The target is a heavy metal-responsive transcriptional regulator from Acidiferrobacter, or possibly one domain of it.

Its sequence is: MVTIGVLAKRAGMGAGALRYYETLGLIQPAGRSRGGYRMYRDEDLRRLRFIRRAQELGFSLDEVAALLRLSERRGARAADVRRLTREKLRDIDRRIHDLERMKQGLERLSGRCRGEGPATECPILAALNAAEVDGVTP

The starting binder, a 65-residue minibinder, is: SSLREEFEREARRLLAKAEFYGKNPYFKTFFEASQELADDLEKMRKKFGDEEAVKKLAKAVFAFM

This is the structural model for those sequences.
Amino acid sequence: MVTIGVLAKRAGMGAGALRYYETLGLIQPAGRSRGGYRMYRDEDLRRLRFIRRAQELGFSLDEVAALLRLSERRGARAADVRRLTREKLRDIDRRIHDLERMKQGLERLSGRCRGEGPATECPILAALNAAEVDGVTP
Amino acid sequence: SSLREEFEREARRLLAKAEFYGKNPYFKTFFEASQELADDLEKMRKKFGDEEAVKKLAKAVFAFM
Repeated sequence: MVTIGVLAKRAGMGAGALRYYETLGLIQPAGRSRGGYRMYRDEDLRRLRFIRRAQELGFSLDEVAALLRLSERRGARAADVRRLTREKLRDIDRRIHDLERMKQGLERLSGRCRGEGPATECPILAALNAAEVDGVTP
Repeated sequence: SSLREEFEREARRLLAKAEFYGKNPYFKTFFEASQELADDLEKMRKKFGDEEAVKKLAKAVFAFM
């Protein structure tokens, strides 16, 4: 068993974050040291790494809690995992679409500019200052 | 203003930040946002000393994560 500081370092997290994960019920101490420090098991490290990996893929803490229950519960169904994953993929597709729209807008503006002369004559800045913004309300 | 009013003002700011991160995950991952928000909560705990109030605030903050 290890202290919260050792656990946090091994998980690549701040010790403060682990305190709040404990408050949320995502981890629980297994006991206390003779000095009164919270003590954690090696399985808590695996759990924290799972939480970190899921959050890095875009799962919220509520979704991570659902995935943890599915990973740790007998009789959990692959269909429930797939449903959560497919919902996340749809969220990601919406983000990609929004970024593609932003990129296309910048490509159109960039195509107007040769990169020469003073900034006061720049077609990109003129469009952003614009009475001339194509179809976008200010 | 009282210490309670200052706490509530900072709590509202932190909740607004958490809501923004939860609705705009392309700025930060939920992992990065959670670590930042935890650091902010630790600063509040040290400044105001009310562990139960900060614990309740943390539950509300992390509901957006």

The site spans the target's helical stretch from Gly16 to Leu24, a second patch from Arg52 to Leu61, and the outlying Arg95 and Leu99. The binder meets it mainly with its second and third helices. All structures and binding changes here are computed, and none has been confirmed by measurement. Each candidate is built from and compared with the best design so far, called the reference.

What consequence do Ser34→Tyr and Leu41→Phe together have for binding? It is predicted to become far weaker. In the binder's second helix, Ser34 hydrogen-bonds to the target's Gln55, and Leu41 rests against the target's Tyr20. With both enlarged, no reliable bound arrangement emerges. Crowding is plausible, but either ring could be responsible, and the starting design remains the reference.

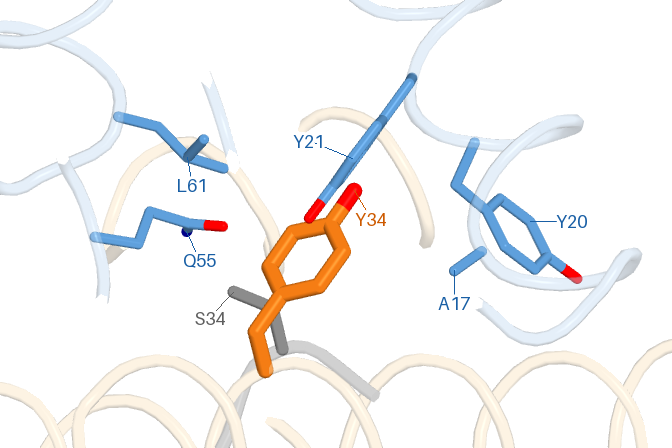
Ser34→Tyr is laid onto the earlier pose near the target's Tyr20, Tyr21 and Gln55, with the old side chain gray, the new one orange and target residues blue. Each close-up shows one of several predicted models, with close polar atoms joined by dashes; a bond that most other predictions lack is treated as absent in the text.

If we swap in Leu41→Glu alone, does the binder hold on any differently? Yes, its predicted hold is far poorer, and the model cannot place it with confidence. Leucine offers the target's Tyr20 a nonpolar surface, whereas glutamate brings a charge that is costly to shield from water. This position probably needs to stay hydrophobic, and Leu41 is kept.

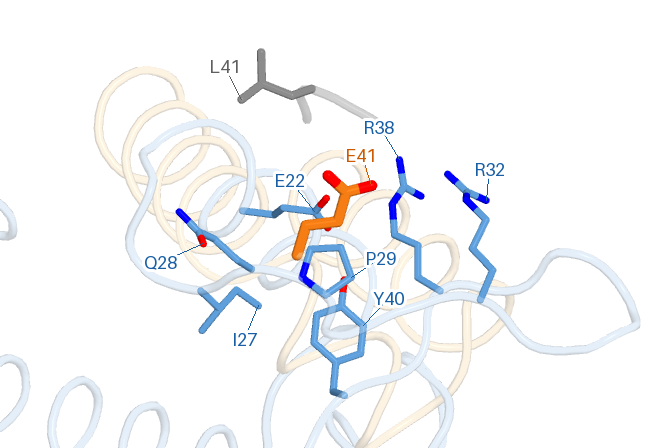
Leu41→Glu is laid onto the earlier pose, with the target's Glu22, Ile27, Arg32 and Tyr40 among the residues drawn.

How, does Phe31→Trp change binding? It boosts predicted binding. In the second helix, Phe31 touches the target's Met13, Arg52, Gln55 and Glu56. Tryptophan keeps the first three and trades Glu56 for Tyr21, so its broader ring may cover this patch better. The binder's Thr29 picks up Glu56, while its Gln35 lets go of Met13 and the Gly14 backbone. This candidate becomes the reference.

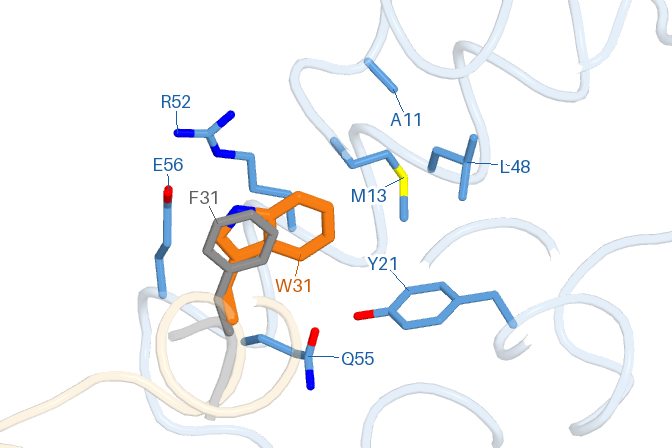
Phe31→Trp is shown with the target's Met13, Tyr21, Arg52, Gln55 and Glu56.

What follows from pairing Phe30→Gln with Glu42→Arg? Binding is expected to weaken greatly, and no dependable complex is found. Both positions lie in the second helix. Phe30 covers the target's Gln55 and its Gly58 to Ser60 loop. Glu42 forms a salt bridge with the target's Arg19, hydrogen-bonds to Tyr20, and touches both that ring and Gly16. An arginine there would face a like charge, a reasonable suspect, although the two changes cannot be separated. Neither is kept.

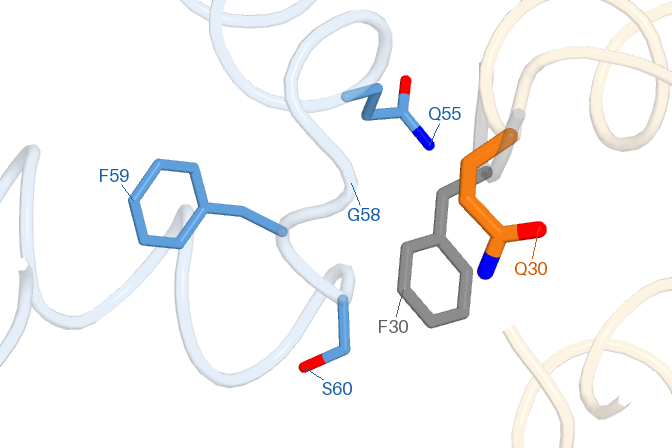
Phe30→Gln is shown with the target's Gln55, Gly58, Phe59 and Ser60.

With Pro25→Asp and Gln35→Glu swapped in, is the hold any different? Yes, the binder is predicted to lose much of it, with no trustworthy placement. Pro25, in a binder loop, leans on the target's Arg95, and Gln35, in the second helix, now hydrogen-bonds to the target's Tyr21. Removing proline may loosen the loop, and glutamate lacks glutamine's hydrogen-bond donor. Either could matter, and both changes are dropped.

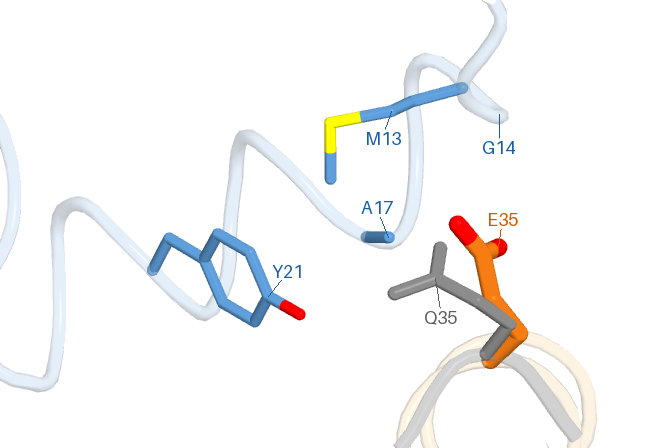
Gln35→Glu is shown with the target's Met13, Gly14, Ala17 and Tyr21.

How do Lys55→Ser and Phe62→Trp, both in the third helix, affect binding? They erode it severely in the prediction. Serine loses the lysine's contact with the target's Thr23. Tryptophan still meets the target's Tyr20, Leu24 and Leu61, but the binder's Glu42 and Val54 both lose Tyr20, while its Gln35 regains Met13. The larger ring may disturb the fit around Tyr20, though the serine could contribute too. The reference stands.

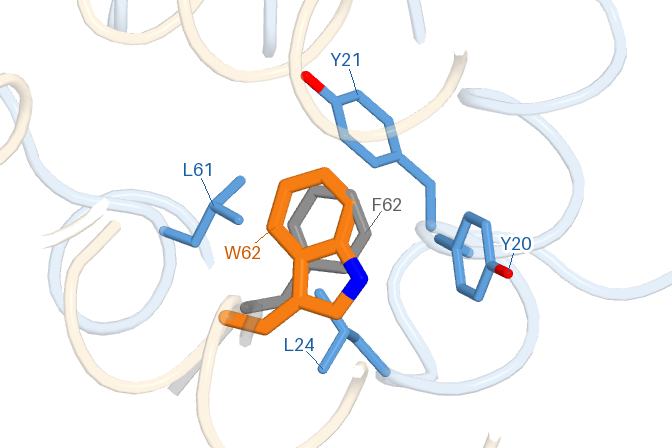
Phe62→Trp is shown with the target's Tyr20, Tyr21, Leu24 and Leu61.

What consequence do Phe30→Arg and Met44→Leu have? Predicted binding becomes stronger. Arginine stays against the target's Gln55, Gly58 and Ser60, gives up Phe59 in this model, and adds a hydrogen bond to the Gly58 backbone, despite lying near the target's positive Lys88. Position 44, also in the second helix, has no steady contact with the target before or after. The new bond is an appealing explanation, but leucine could help within the binder. Both changes enter the reference.

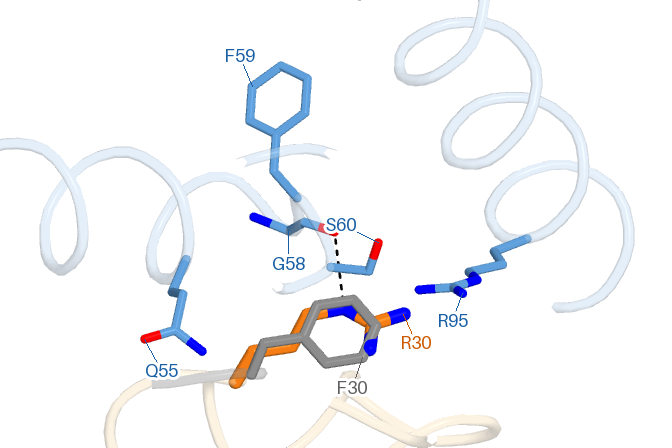
Phe30→Arg is shown with the target's Gln55, Gly58, Phe59, Ser60 and Arg95.

If we swap in Arg30→Lys and Phe62→Met, does the grip change? Yes, the modelled grip weakens. Lysine lies along the same target loop but lacks the bond to Gly58 and sits near the target's positive Arg95. Methionine keeps only the target's Leu24, losing Tyr20 and Leu61, and the binder's Glu42 no longer nestles against Gly16 and Tyr20. Both substitutions shed plausible anchors, and neither is kept.

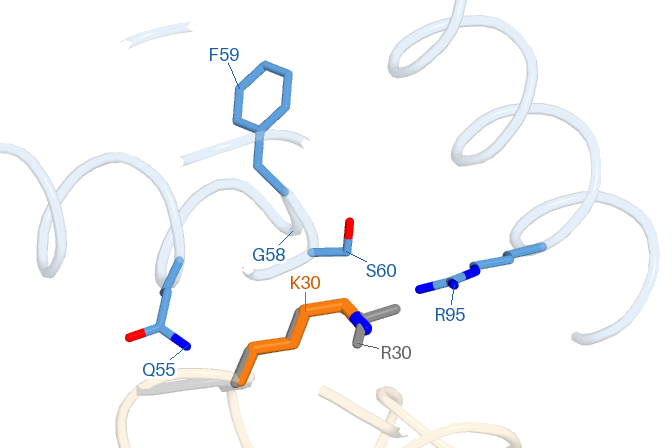
Arg30→Lys is shown with the target's Gln55, Gly58 to Ser60, and Arg95.

Briefly, what do Gly22→Ala and Ser34→Phe do to binding? They boost it, according to the prediction. Phenylalanine gives up serine's hydrogen bond to the target's Gln55 but reaches Ala17, Tyr20, Tyr21, Leu24 and Leu61, a largely hydrophobic pocket well suited to a ring. The binder's Trp31 meanwhile loses Met13 and Tyr21. Ala22 makes no steady target contact but may stabilize the first helix, so the credit cannot be divided. Both changes join the reference. The earlier tyrosine at 34 may have suffered from its hydroxyl or from the accompanying Phe41.

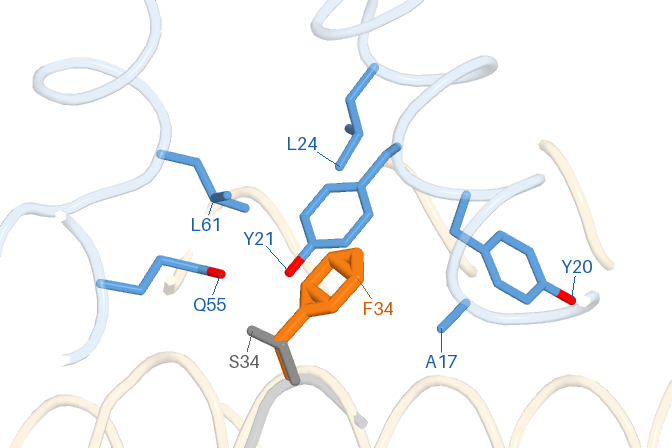
Ser34→Phe is shown with the target's Ala17, Tyr20, Tyr21, Leu24, Gln55 and Leu61.

What is the effect of Trp31→Tyr with Lys55→His? Binding is computed to become weaker. Tyrosine keeps the target's Arg52 and Gln55 and adds Met13 and Glu56, but histidine only grazes Thr23. The binder's Phe34 also loses Leu24, and its Gln35 loses the bond to Tyr21. A wider reach at one position apparently cannot offset losses elsewhere, and the reference is unchanged.

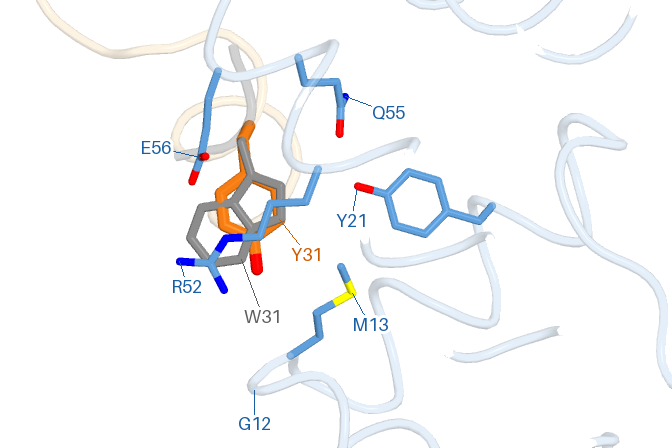
Trp31→Tyr is shown with the target's Met13, Tyr21, Arg52, Gln55 and Glu56.

Does the binder hold on differently with Glu42→Asn and Arg45→Asn? Yes, it is predicted to hold far less well. Asn42 still touches the target's Gly16 and hydrogen-bonds to Tyr20, but loses the salt bridge to Arg19 and its snug fit against Tyr20. One turn along the helix, Asn45 removes a positive charge near Arg19, and the binder's Trp31 regains Met13 and Tyr21. Those apparent gains make the losses at 42 the likelier cause. Both changes are set aside.

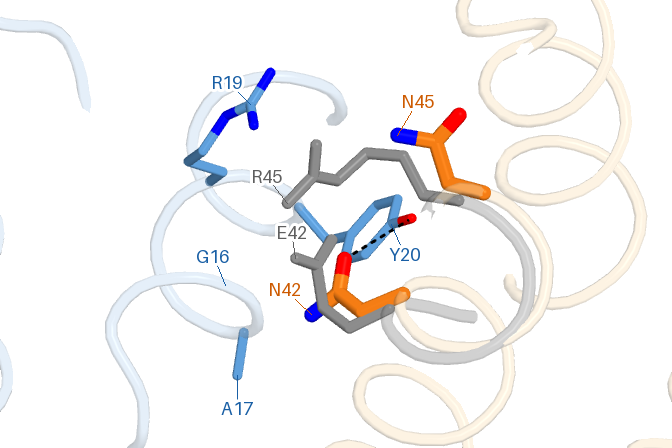
Glu42→Asn and Arg45→Asn are shown with the target's Gly16, Ala17, Arg19 and Tyr20.

How do Tyr26→Glu and Phe34→Glu alter binding? They sharply erode predicted binding, leaving no convincing complex. Tyr26, in the binder's loop, lies against the target's Leu99, and Phe34 fills the pocket beside the target's Tyr20. Each change puts a charge where a ring met hydrophobic surface, so either could be damaging. Both rings stay.

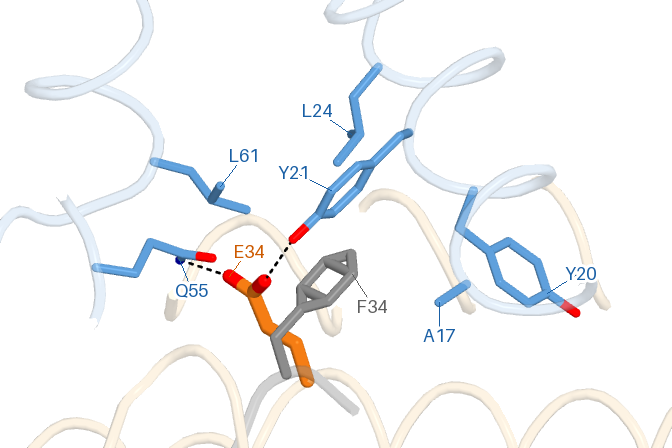
Phe34→Glu is shown with the target's Ala17, Tyr20, Tyr21, Leu24 and Leu61.

What consequence do Arg30→Leu and Trp31→Phe have? Predicted binding becomes far weaker, and the binder's position is uncertain. Leucine cannot make arginine's side-chain bond to the target's Gly58, and phenylalanine offers Arg52 and Gln55 a smaller ring. Yet the starting design binds in the model with phenylalanine at both positions, so these losses do not fully explain the drop. The reference stays.

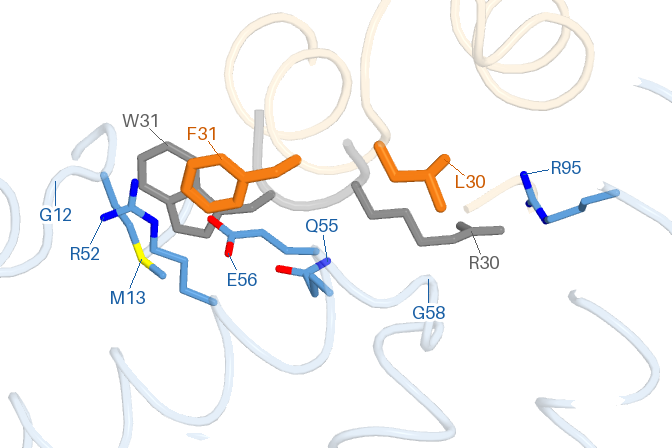
Arg30→Leu and Trp31→Phe are shown with the target's Arg52, Gln55, Glu56 and Gly58.

If we swap in Thr29→Asp and Glu42→Asp, does the hold change? Yes, it is expected to slacken. In the binder's loop, Asp29 still touches the target's Glu56 but now sets negative charge against negative. The shorter Asp42 preserves the salt bridge to the target's Arg19 while losing Gly16 and Tyr20, and the binder's Trp31 loses Gln55. Glutamate's length may matter alongside its charge, though repulsion at 29 could also explain the result. Neither change is retained.

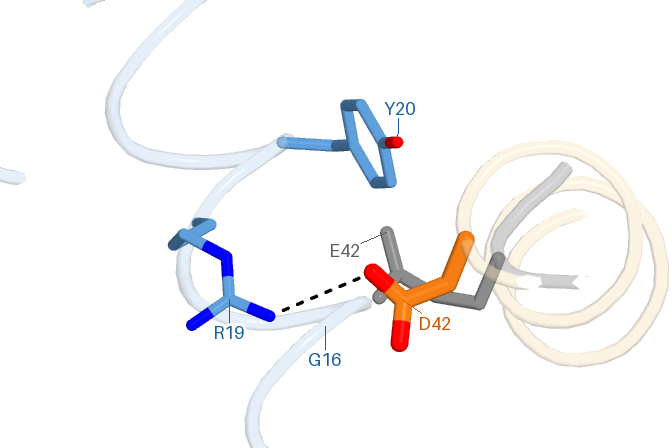
Glu42→Asp is shown with the target's Gly16, Arg19 and Tyr20.

In short, how does Met65→Leu change binding? It leaves predicted binding about as it is. Either side chain at the binder's last position touches the target's Leu61, and the backbone-to-backbone hydrogen bond with that residue persists. The two hydrophobic residues seem interchangeable, and the reference keeps methionine.

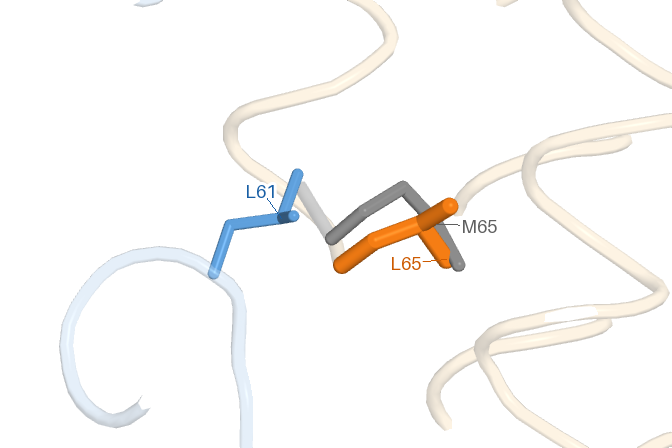
Met65→Leu is shown with the target's Leu61.

What results from Phe34→Arg with Lys55→Arg? Binding is predicted to become far weaker, with no settled placement. The change at 55 preserves the charge beside the target's Thr23, whereas the one at 34 directs a charged group toward the hydrophobic pocket. The latter is the stronger suspect, echoing the candidate with glutamate there, though neither is tested alone. Both changes are discarded.

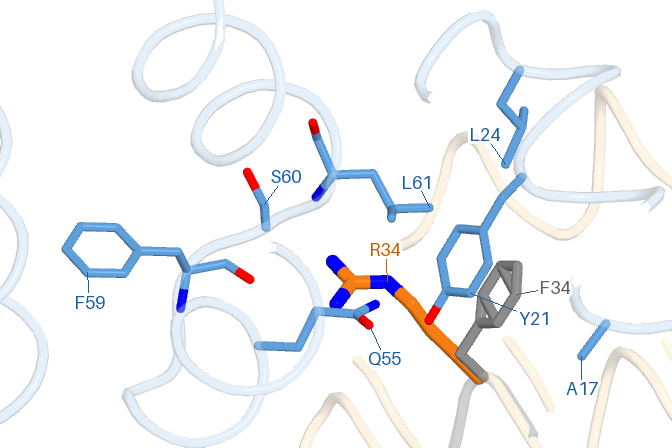
Phe34→Arg is laid onto the earlier pose, with the target's Ala17, Tyr21, Leu24, Gln55 and Leu61.

Do Thr29→Ser and Lys56→Glu make the binder hold on any differently? Not really; the modelled hold is much the same. Serine only brushes the target's Glu56, which threonine touches more fully. The binder's position 56, in the third helix, has no steady target contact with either charge. Both positions appear to tolerate these changes, but neither change is carried forward.

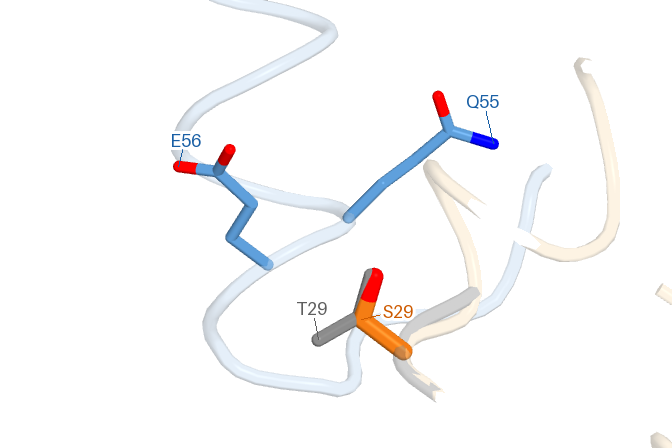
Thr29→Ser is shown with the target's Gln55 and Glu56.

How do Gln35→Asn and Phe62→Tyr change binding? They erode it in the prediction. The shorter asparagine loses the hydrogen bond to the target's Tyr21 and only skims Met13, Gly14 and Ala17. Tyrosine retains the target's Tyr20, Leu24 and Leu61, and the binder's Trp31 regains Met13. The lost bond or a hydroxyl in nonpolar surroundings could be responsible, and the reference stands.

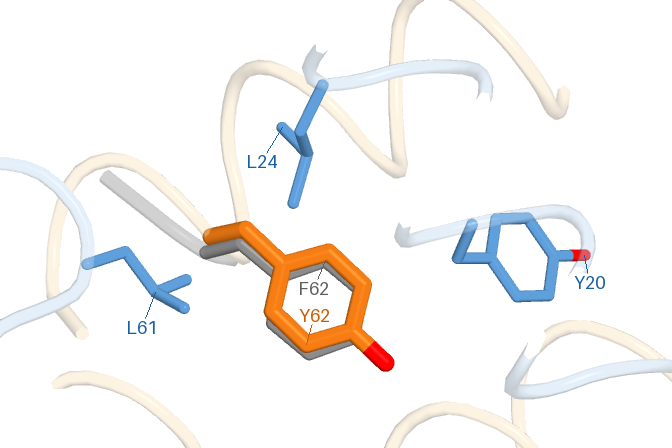
Phe62→Tyr is shown with the target's Tyr20, Leu24 and Leu61.

The best design overall carries Gly22→Ala, Phe30→Arg, Phe31→Trp, Ser34→Phe and Met44→Leu. It is predicted to bind far better than the start, with a confidently modelled interface.

Its sequence is: SSLREEFEREARRLLAKAEFYAKNPYFKTRWEAFQELADDLEKLRKKFGDEEAVKKLAKAVFAFM

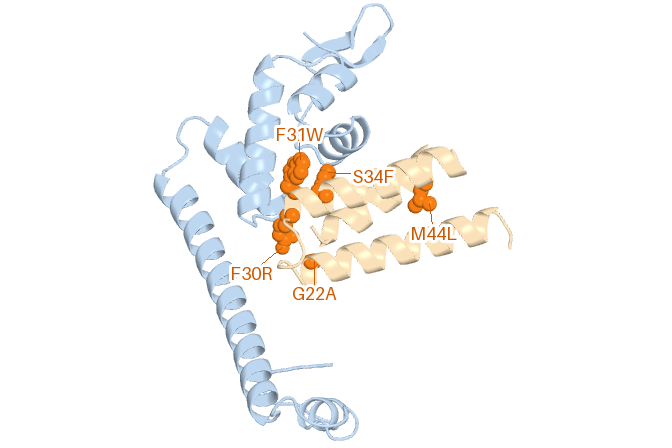
The final complex shows the target in pale blue, the binder in pale orange, and the side chains that differ from the start as orange spheres.

What does this target want from a binder? The predictions favor hydrophobic coverage around its Tyr20, Leu24 and Leu61, supplied by the binder's Phe34, Leu41 and Phe62. They favor tryptophan at binder position 31, against the target's Arg52 and Gln55. Around this core, the preferred polar partners are the binder's Arg30 for the target's Gly58 backbone, Gln35 for Tyr21, and Glu42 for Arg19 and Tyr20, with Lys55 lying against Thr23. The binder's positions 56 and 65 show some latitude.

The predictions argue against charge at binder positions 34 and 41, shorter side chains at 35 and 42, a neutral or positive residue at 42, acid at 29 beside the target's Glu56, and replacing Phe62 with tryptophan, tyrosine or methionine. Only the preferences for Trp31 over phenylalanine and Leu41 over glutamate rest on single changes; the others are inferred from pairs.